The target is an Ig-like domain-containing protein from unclassified Chloroflexota: MIRKYYNMTQCRDPLEIYREALASIPVPTEERPPAIERAEVWPYPELARLWVRVETGPFAAFPNLELVILDPAGQPVSQMFMVEIRQPYQSLTMHLRQPPRPGERYRLEITLSRNEETLDTRTVEFEMVFREPEGK

The starting design is an 86-residue minibinder: MPERSIYIDRNIDEDGNLYYEVFISPADGEPLAVLNVEQPDPDDPNDLEVDARPADADEDDAEVVRVASEAELIAFARAYVARLEQ

Predicted complex (target, then binder):
Amino acid sequence: MIRKYYNMTQCRDPLEIYREALASIPVPTEERPPAIERAEVWPYPELARLWVRVETGPFAAFPNLELVILDPAGQPVSQMFMVEIRQPYQSLTMHLRQPPRPGERYRLEITLSRNEETLDTRTVEFEMVFREPEGK
Amino acid sequence: MPERSIYIDRNIDEDGNLYYEVFISPADGEPLAVLNVEQPDPDDPNDLEVDARPADADEDDAEVVRVASEAELIAFARAYVARLEQ
Repeated sequence: MIRKYYNMTQCRDPLEIYREALASIPVPTEERPPAIERAEVWPYPELARLWVRVETGPFAAFPNLELVILDPAGQPVSQMFMVEIRQPYQSLTMHLRQPPRPGERYRLEITLSRNEETLDTRTVEFEMVFREPEGK
Repeated sequence: MPERSIYIDRNIDEDGNLYYEVFISPADGEPLAVLNVEQPDPDDPNDLEVDARPADADEDDAEVVRVASEAELIAFARAYVARLEQ
């Protein structure tokens, strides 16, 4: 087990910090809260895995993403939390925890949040069928 | 070296027991930690008992904490994995 302590903090050259303050011209890197810009779901051939892609707008403070896959009855069958994402785009595989219902309509519900504040939500409906992603 | 996001996969087993698997990279497929969750008082959903352990550790190595919400559980999971990586 690794010793308990935070790997943080600190240890930055004071001149480097000063230069960053000067270079942080009052051009905001986050003029408005980020939003979900794109979301796609691509079922794998066996339909038990889903390739999910999510893009957000730019952000200065790292937000969280929650992804929930709902079956046709509205029951959650896969759920993933991404804590403090560092990049605007995410590409991941989500796994169904119950047998797939081929051909039926499922939903991906996405919540973008920060400091317990919801910044945006998005719902993507998709059919549980294999489709080859365009662009490979 | 850039810090990495934490990914938390919420699962319910065949008996209805709730557990979370915590990853730094879900593409690698291996969790770093497992958090088993129970609600000791069935009438109080805001008092959850969490048994946290490294994924490859013995059950006897579990740390037990109480959290009041899923948001607190997620925050604990982040801190827990950060400790394991040190």

The site centres on a target strand running from Gln79 to Val83 and the loop after it. The binder's first strand pairs with it through backbone hydrogen bonds, joining binder Ile6, Ile8 and Arg10 to target Val83, Phe81 and Gln79, respectively. In between, binder Tyr7 and Asp9 lie against target Met82 and Met80, while the binder's helix reaches target Phe81, Val83 and Glu84. All structures and binding effects described here are computed, with none measured in a laboratory.

## Mutant 1: Tyr7Phe + Ala71Asp

Adding Tyr7Phe + Ala71Asp to the starting design is predicted to weaken binding. Without its hydroxyl, binder residue 7 loses a hydrogen bond to target Gln90, though the ring now meets Met80 as well as Met82. On the helix, Asp71 brings a negative charge near target Glu116, and the binder shifts. Either change could be responsible, and neither is kept.

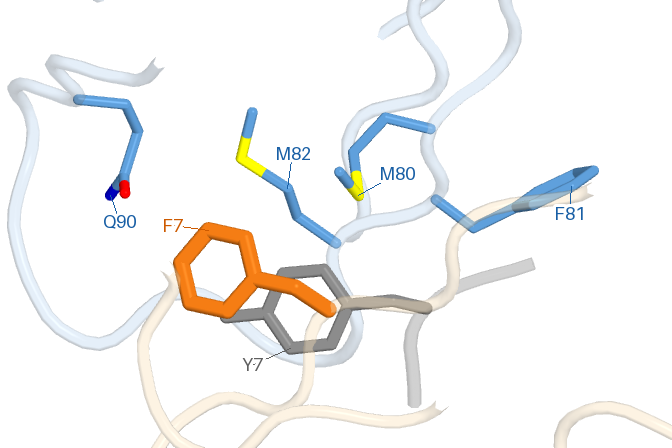
Tyr7Phe beside target Met80, Phe81, Met82 and Gln90, with the old side chain gray, the new one orange and target residues blue. Here and below, any dashes link polar atoms that lie close in one sampled model; the text counts only contacts that most of the models share.

## Mutant 2: Ile8Phe

With Ile8Phe, modelled binding falls far below that of the starting design. The ring keeps the backbone pairing with target Phe81 and also reaches Val83, but the binder moves and its Arg10 loses contact with Phe81. The larger side chain probably fits only by displacing its surroundings, so Ile8 stays.

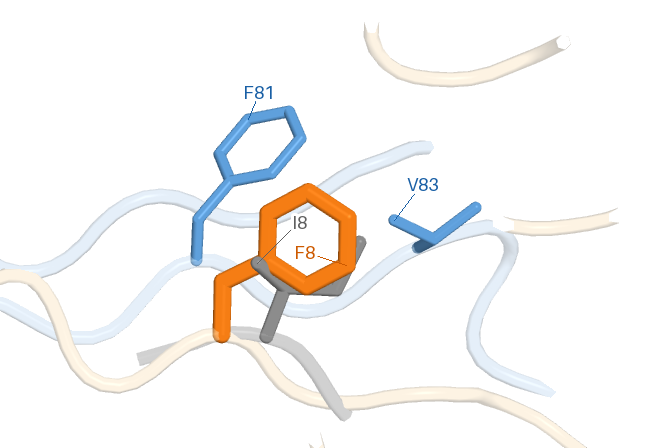
Ile8Phe with target Phe81 and Val83, the old binder overlaid on the new pose.

## Mutant 3: Asp9Glu

Asp9Glu is computed to enhance affinity and gives the best design so far. The longer side chain on the first strand still rests against target Met80, but the salt bridge to target Arg97 disappears, as does the contact between binder Arg10 and target Phe81. These losses do not explain the gain.

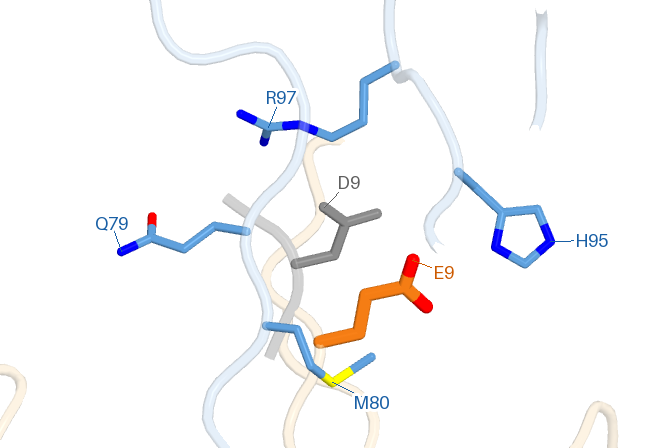
Asp9Glu among target Gln79, Met80, His95 and Arg97.

## Mutant 4: Glu9Asp + Leu32Val

Adding Glu9Asp + Leu32Val is expected to leave binding about the same. Asp9 restores the salt bridge to target Arg97 in a shifted pose, while residue 32, on the binder's third strand, has no stable target contact in either form. Reversing the previous mutation costs little in this pairing, so glutamate's advantage may depend on context. The design keeps Glu9 and Leu32.

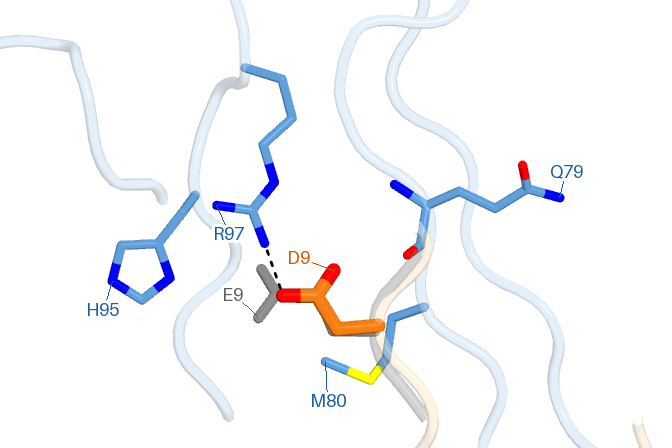
Glu9Asp among target Gln79, Met80, His95 and Arg97.

## Mutant 5: Tyr20Thr

Tyr20Thr reduces predicted binding relative to the best design so far and is dropped. Tyr20, on the binder's second strand, only grazes target Phe81, yet replacing it moves the binder. The first strand gains contacts, while binder Glu3 and Ser5 lose hydrogen bonds to target Arg86 and Glu84. The ring may support the interface from behind.

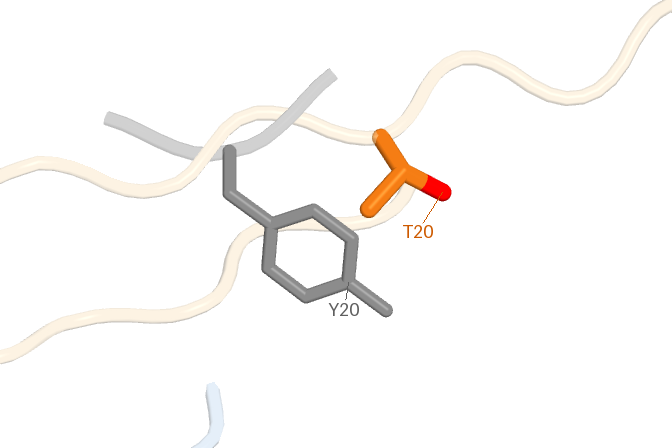
Tyr20Thr, the old binder overlaid on the new pose, with no target residue near enough to draw.

## Mutant 6: Arg10Lys

Arg10Lys is predicted to enhance affinity and joins Asp9Glu in the best design so far. Lysine preserves the backbone pairing and packing with target Gln79, and adds contact with Phe81 and a backbone-mediated hydrogen bond to Arg97. Its slimmer tip may fit here more easily than arginine's broad guanidinium group.

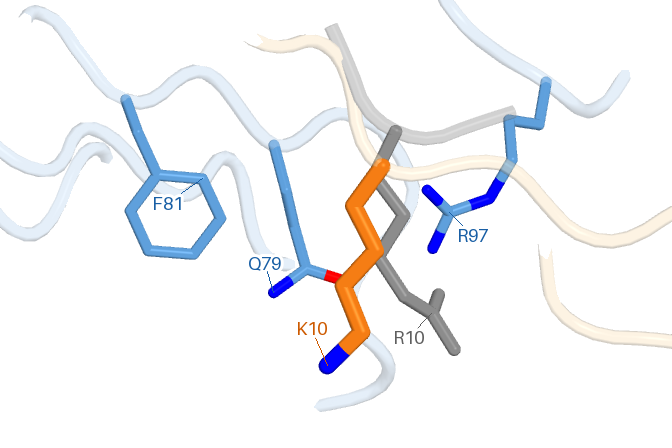
Arg10Lys beside target Gln79, Phe81 and Arg97.

## Mutant 7: Pro26Ala + Arg78Gln

Adding Pro26Ala + Arg78Gln is expected to make binding much weaker. Alanine gives up the loop proline's contact with target Leu92, and on the helix, glutamine replaces the salt bridge to target Glu84 with a hydrogen bond. The binder shifts, and its Lys10 loses the bond to target Arg97. The mutations' costs cannot be separated, and both are discarded.

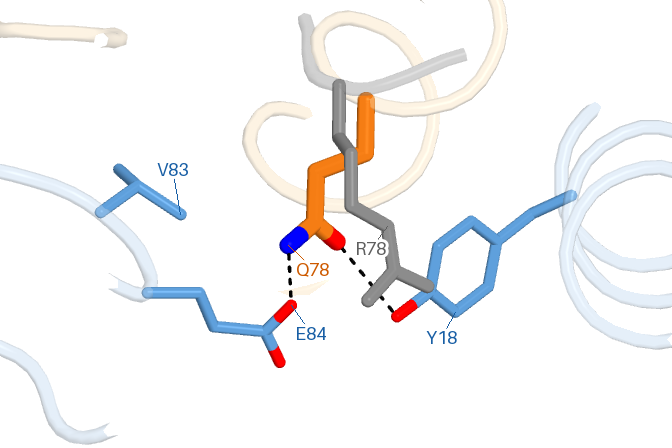
Arg78Gln with target Tyr18, Val83 and Glu84, the old binder overlaid on the new pose.

## Mutant 8: Met1Pro

With Met1Pro, modelled binding is comparable to that of the best design so far. Neither residue makes lasting contact with the target from the binder's N-terminus, and the design is left unchanged.

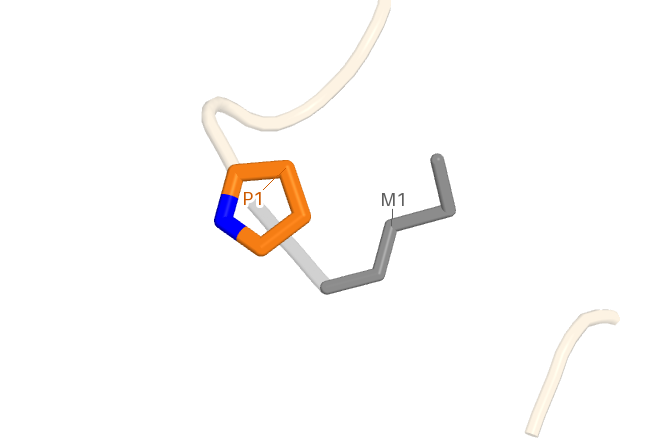
Met1Pro, the old binder overlaid on the new pose, with no target residue near enough to draw.

## Mutant 9: Lys10Gln

Lys10Gln is computed to reduce affinity sharply, so lysine stays. Glutamine holds on to target Gln79 but loses Phe81 and Arg97 as the binder moves. Since arginine also fares worse than lysine, the position seems to reward lysine's particular combination of shape and charge.

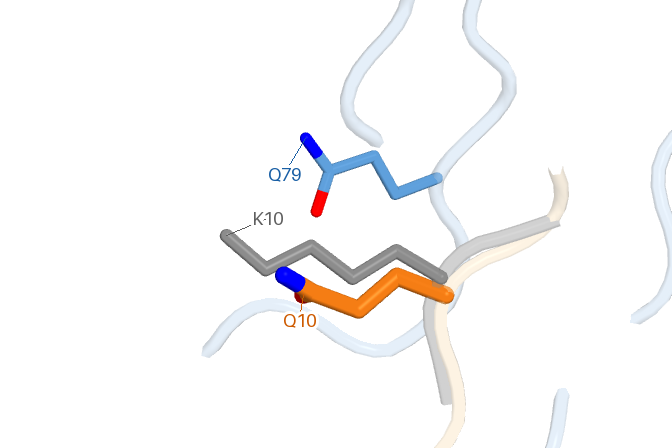
Lys10Gln beside target Gln79, the old binder overlaid on the new pose.

## Mutant 10: Ile6Val + Lys10Asp

Adding Ile6Val + Lys10Asp is predicted to weaken binding greatly, and the pair is rejected. The mutant cannot be placed reliably on the target, so its contacts are unknown. Valine shortens the side chain that lay against target Val83, and aspartate reverses the charge beside target Gln79 and Phe81. Either could contribute.

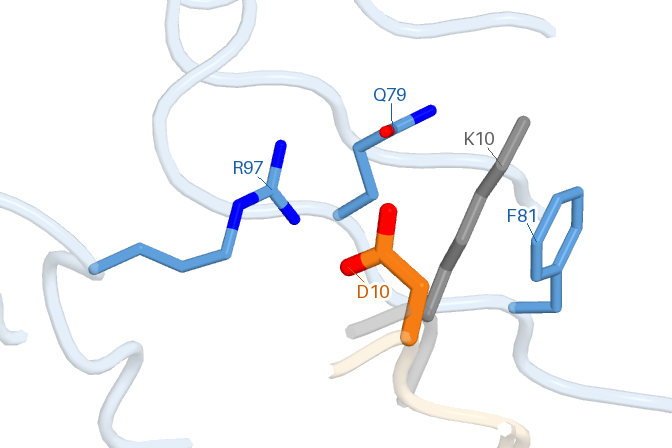
Lys10Asp overlaid on the earlier design's pose, with target Gln79, Phe81 and Arg97.

## Mutant 11: Ser5Asp

Ser5Asp leaves modelled binding far below the best design so far and is dropped. Serine, in the binder's opening loop, hydrogen-bonds to the backbone of target Glu84, whereas aspartate merely brushes Ile85, Arg86 and Gln90. The binder shifts, and its Ile8 no longer packs against target Phe81. A likely cause is that a carboxylate cannot donate a hydrogen bond as the hydroxyl can.

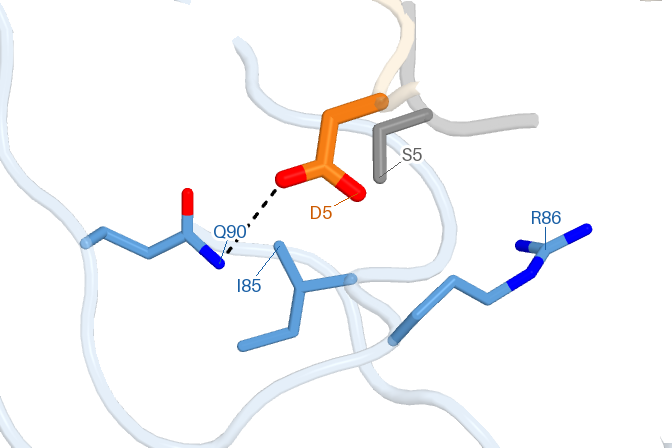
Ser5Asp with target Ile85, Arg86 and Gln90, the old binder overlaid on the new pose.

## Mutant 12: Ile6Pro

Ile6Pro is computed to reduce affinity severely, leaving no dependable bound structure. Binder Ile6 pairs with the backbone of target Val83. Proline lacks an amide hydrogen and fits poorly in strands, so it probably disrupts that pairing. Isoleucine stays.

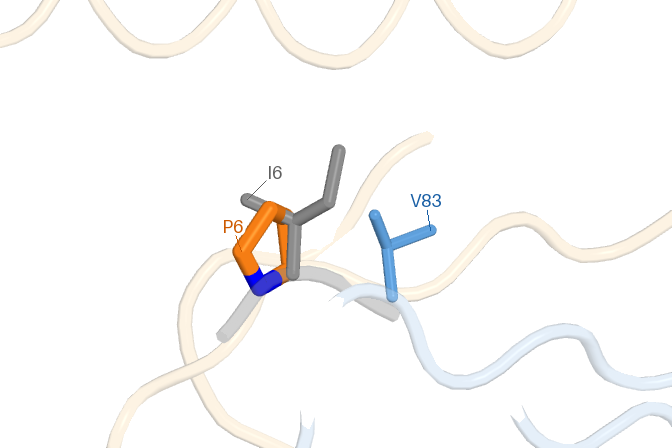
Ile6Pro overlaid on the earlier design's pose, with target Val83.

## Mutant 13: Ile12Glu

Adding Ile12Glu is expected to make little difference to binding, and it is not adopted. A glutamate on the first strand near target Arg97 could in principle form a salt bridge, but like isoleucine it only skims that residue.

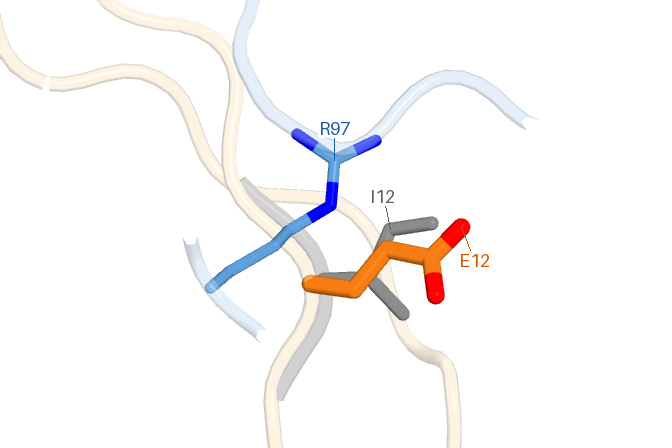
Ile12Glu near target Arg97.

## Mutant 14: Glu9His + Tyr20Leu

With Glu9His + Tyr20Leu, predicted binding drops steeply, and neither is kept. His9 stays against target Met80 and, along with binder Asn11 and Glu21, gains a polar link to target Arg97. However, binder Leu20 lacks tyrosine's light contact with target Phe81, Ile8 loses its packing there, and Lys10 loses its bond to Arg97. As with Tyr20Thr, the missing ring may matter, though histidine could share the blame.

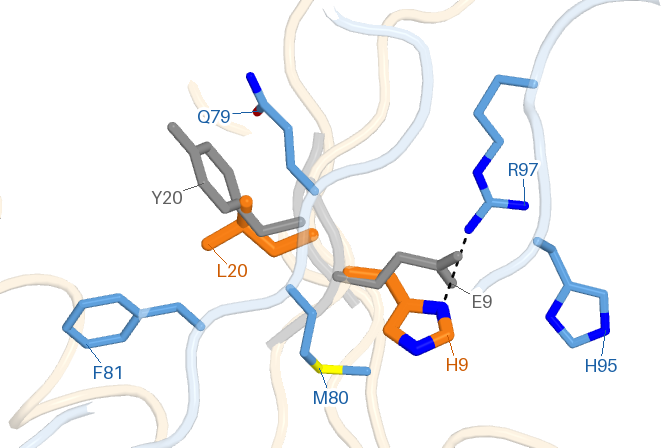
Glu9His + Tyr20Leu with target Gln79, Met80, Phe81, His95 and Arg97.

## Mutant 15: Met1Pro + Ser5Thr

Met1Pro + Ser5Thr is predicted to enhance affinity, and both are carried forward. Threonine keeps the hydrogen bond to the backbone of target Glu84 and, with its extra methyl group, nestles against Glu84 and Ile85, although binder Ile6 loses its packing against target Val83. Pro1 has no stable target contact and was neutral alone, so Thr5 probably supplies the gain.

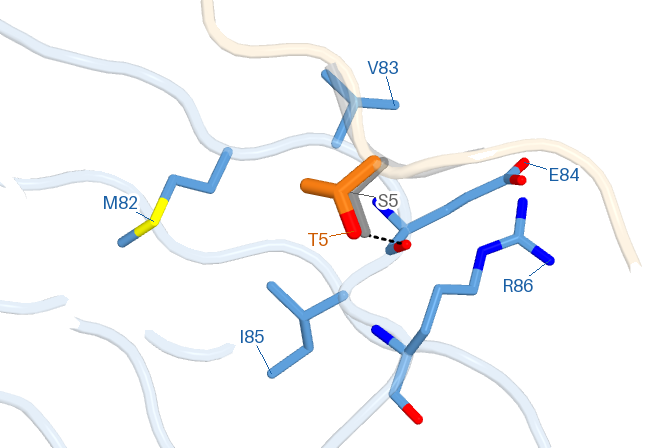
Ser5Thr beside target Met82 through Arg86, the old binder overlaid on the new pose.

## Mutant 16: Ile74Leu

Adding Ile74Leu is expected to leave binding essentially unchanged, so Ile74 stays. Both side chains reach from the helix to target Phe81, suggesting that either hydrophobic shape will do.

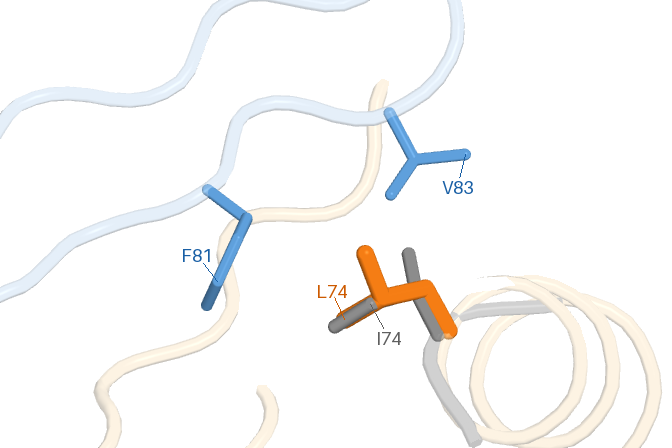
Ile74Leu beside target Phe81 and Val83.

## The final design and what the target favors

The best design overall carries Met1Pro + Ser5Thr + Asp9Glu + Arg10Lys. Its interface is modelled with confidence, and it is predicted to bind far better than the start.

Final sequence: PPERTIYIEKNIDEDGNLYYEVFISPADGEPLAVLNVEQPDPDDPNDLEVDARPADADEDDAEVVRVASEAELIAFARAYVARLEQ

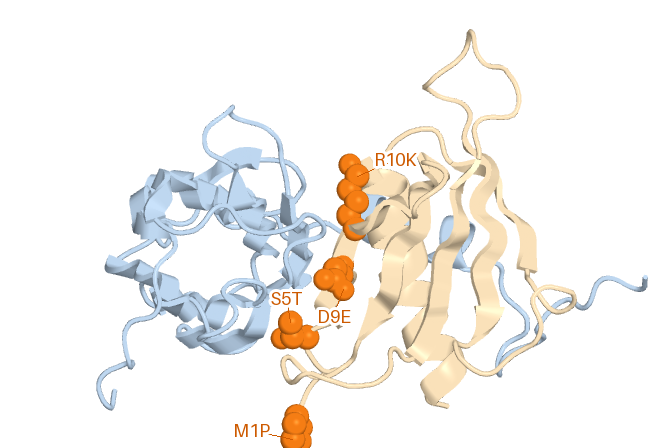
The whole final complex, with the target pale blue, the binder pale orange and side chains that differ from the start as orange spheres.

The predictions favor a binder strand whose positions 6, 8 and 10 pair with target Val83, Phe81 and Gln79. They prefer isoleucine to proline at 6 and to bulky phenylalanine at 8, and lysine to arginine or glutamine at 10. Binder position 5 does best with a small hydroxyl-bearing residue, especially threonine, and poorly with aspartate. Binder Tyr7 and Glu9 cover target Met82 and Met80, though glutamate's edge over aspartate is uncertain.

Beyond that strand, the predictions accept isoleucine or leucine at binder position 74 against target Phe81 and favor keeping binder Tyr20 nearby. On the evidence of paired mutations only, they also favor keeping binder Pro26 against target Leu92 and binder Arg78 opposite target Glu84, and avoiding an acid near target Glu116. They give no reason to pursue extra polar links to target Arg97 at the expense of packing around Phe81.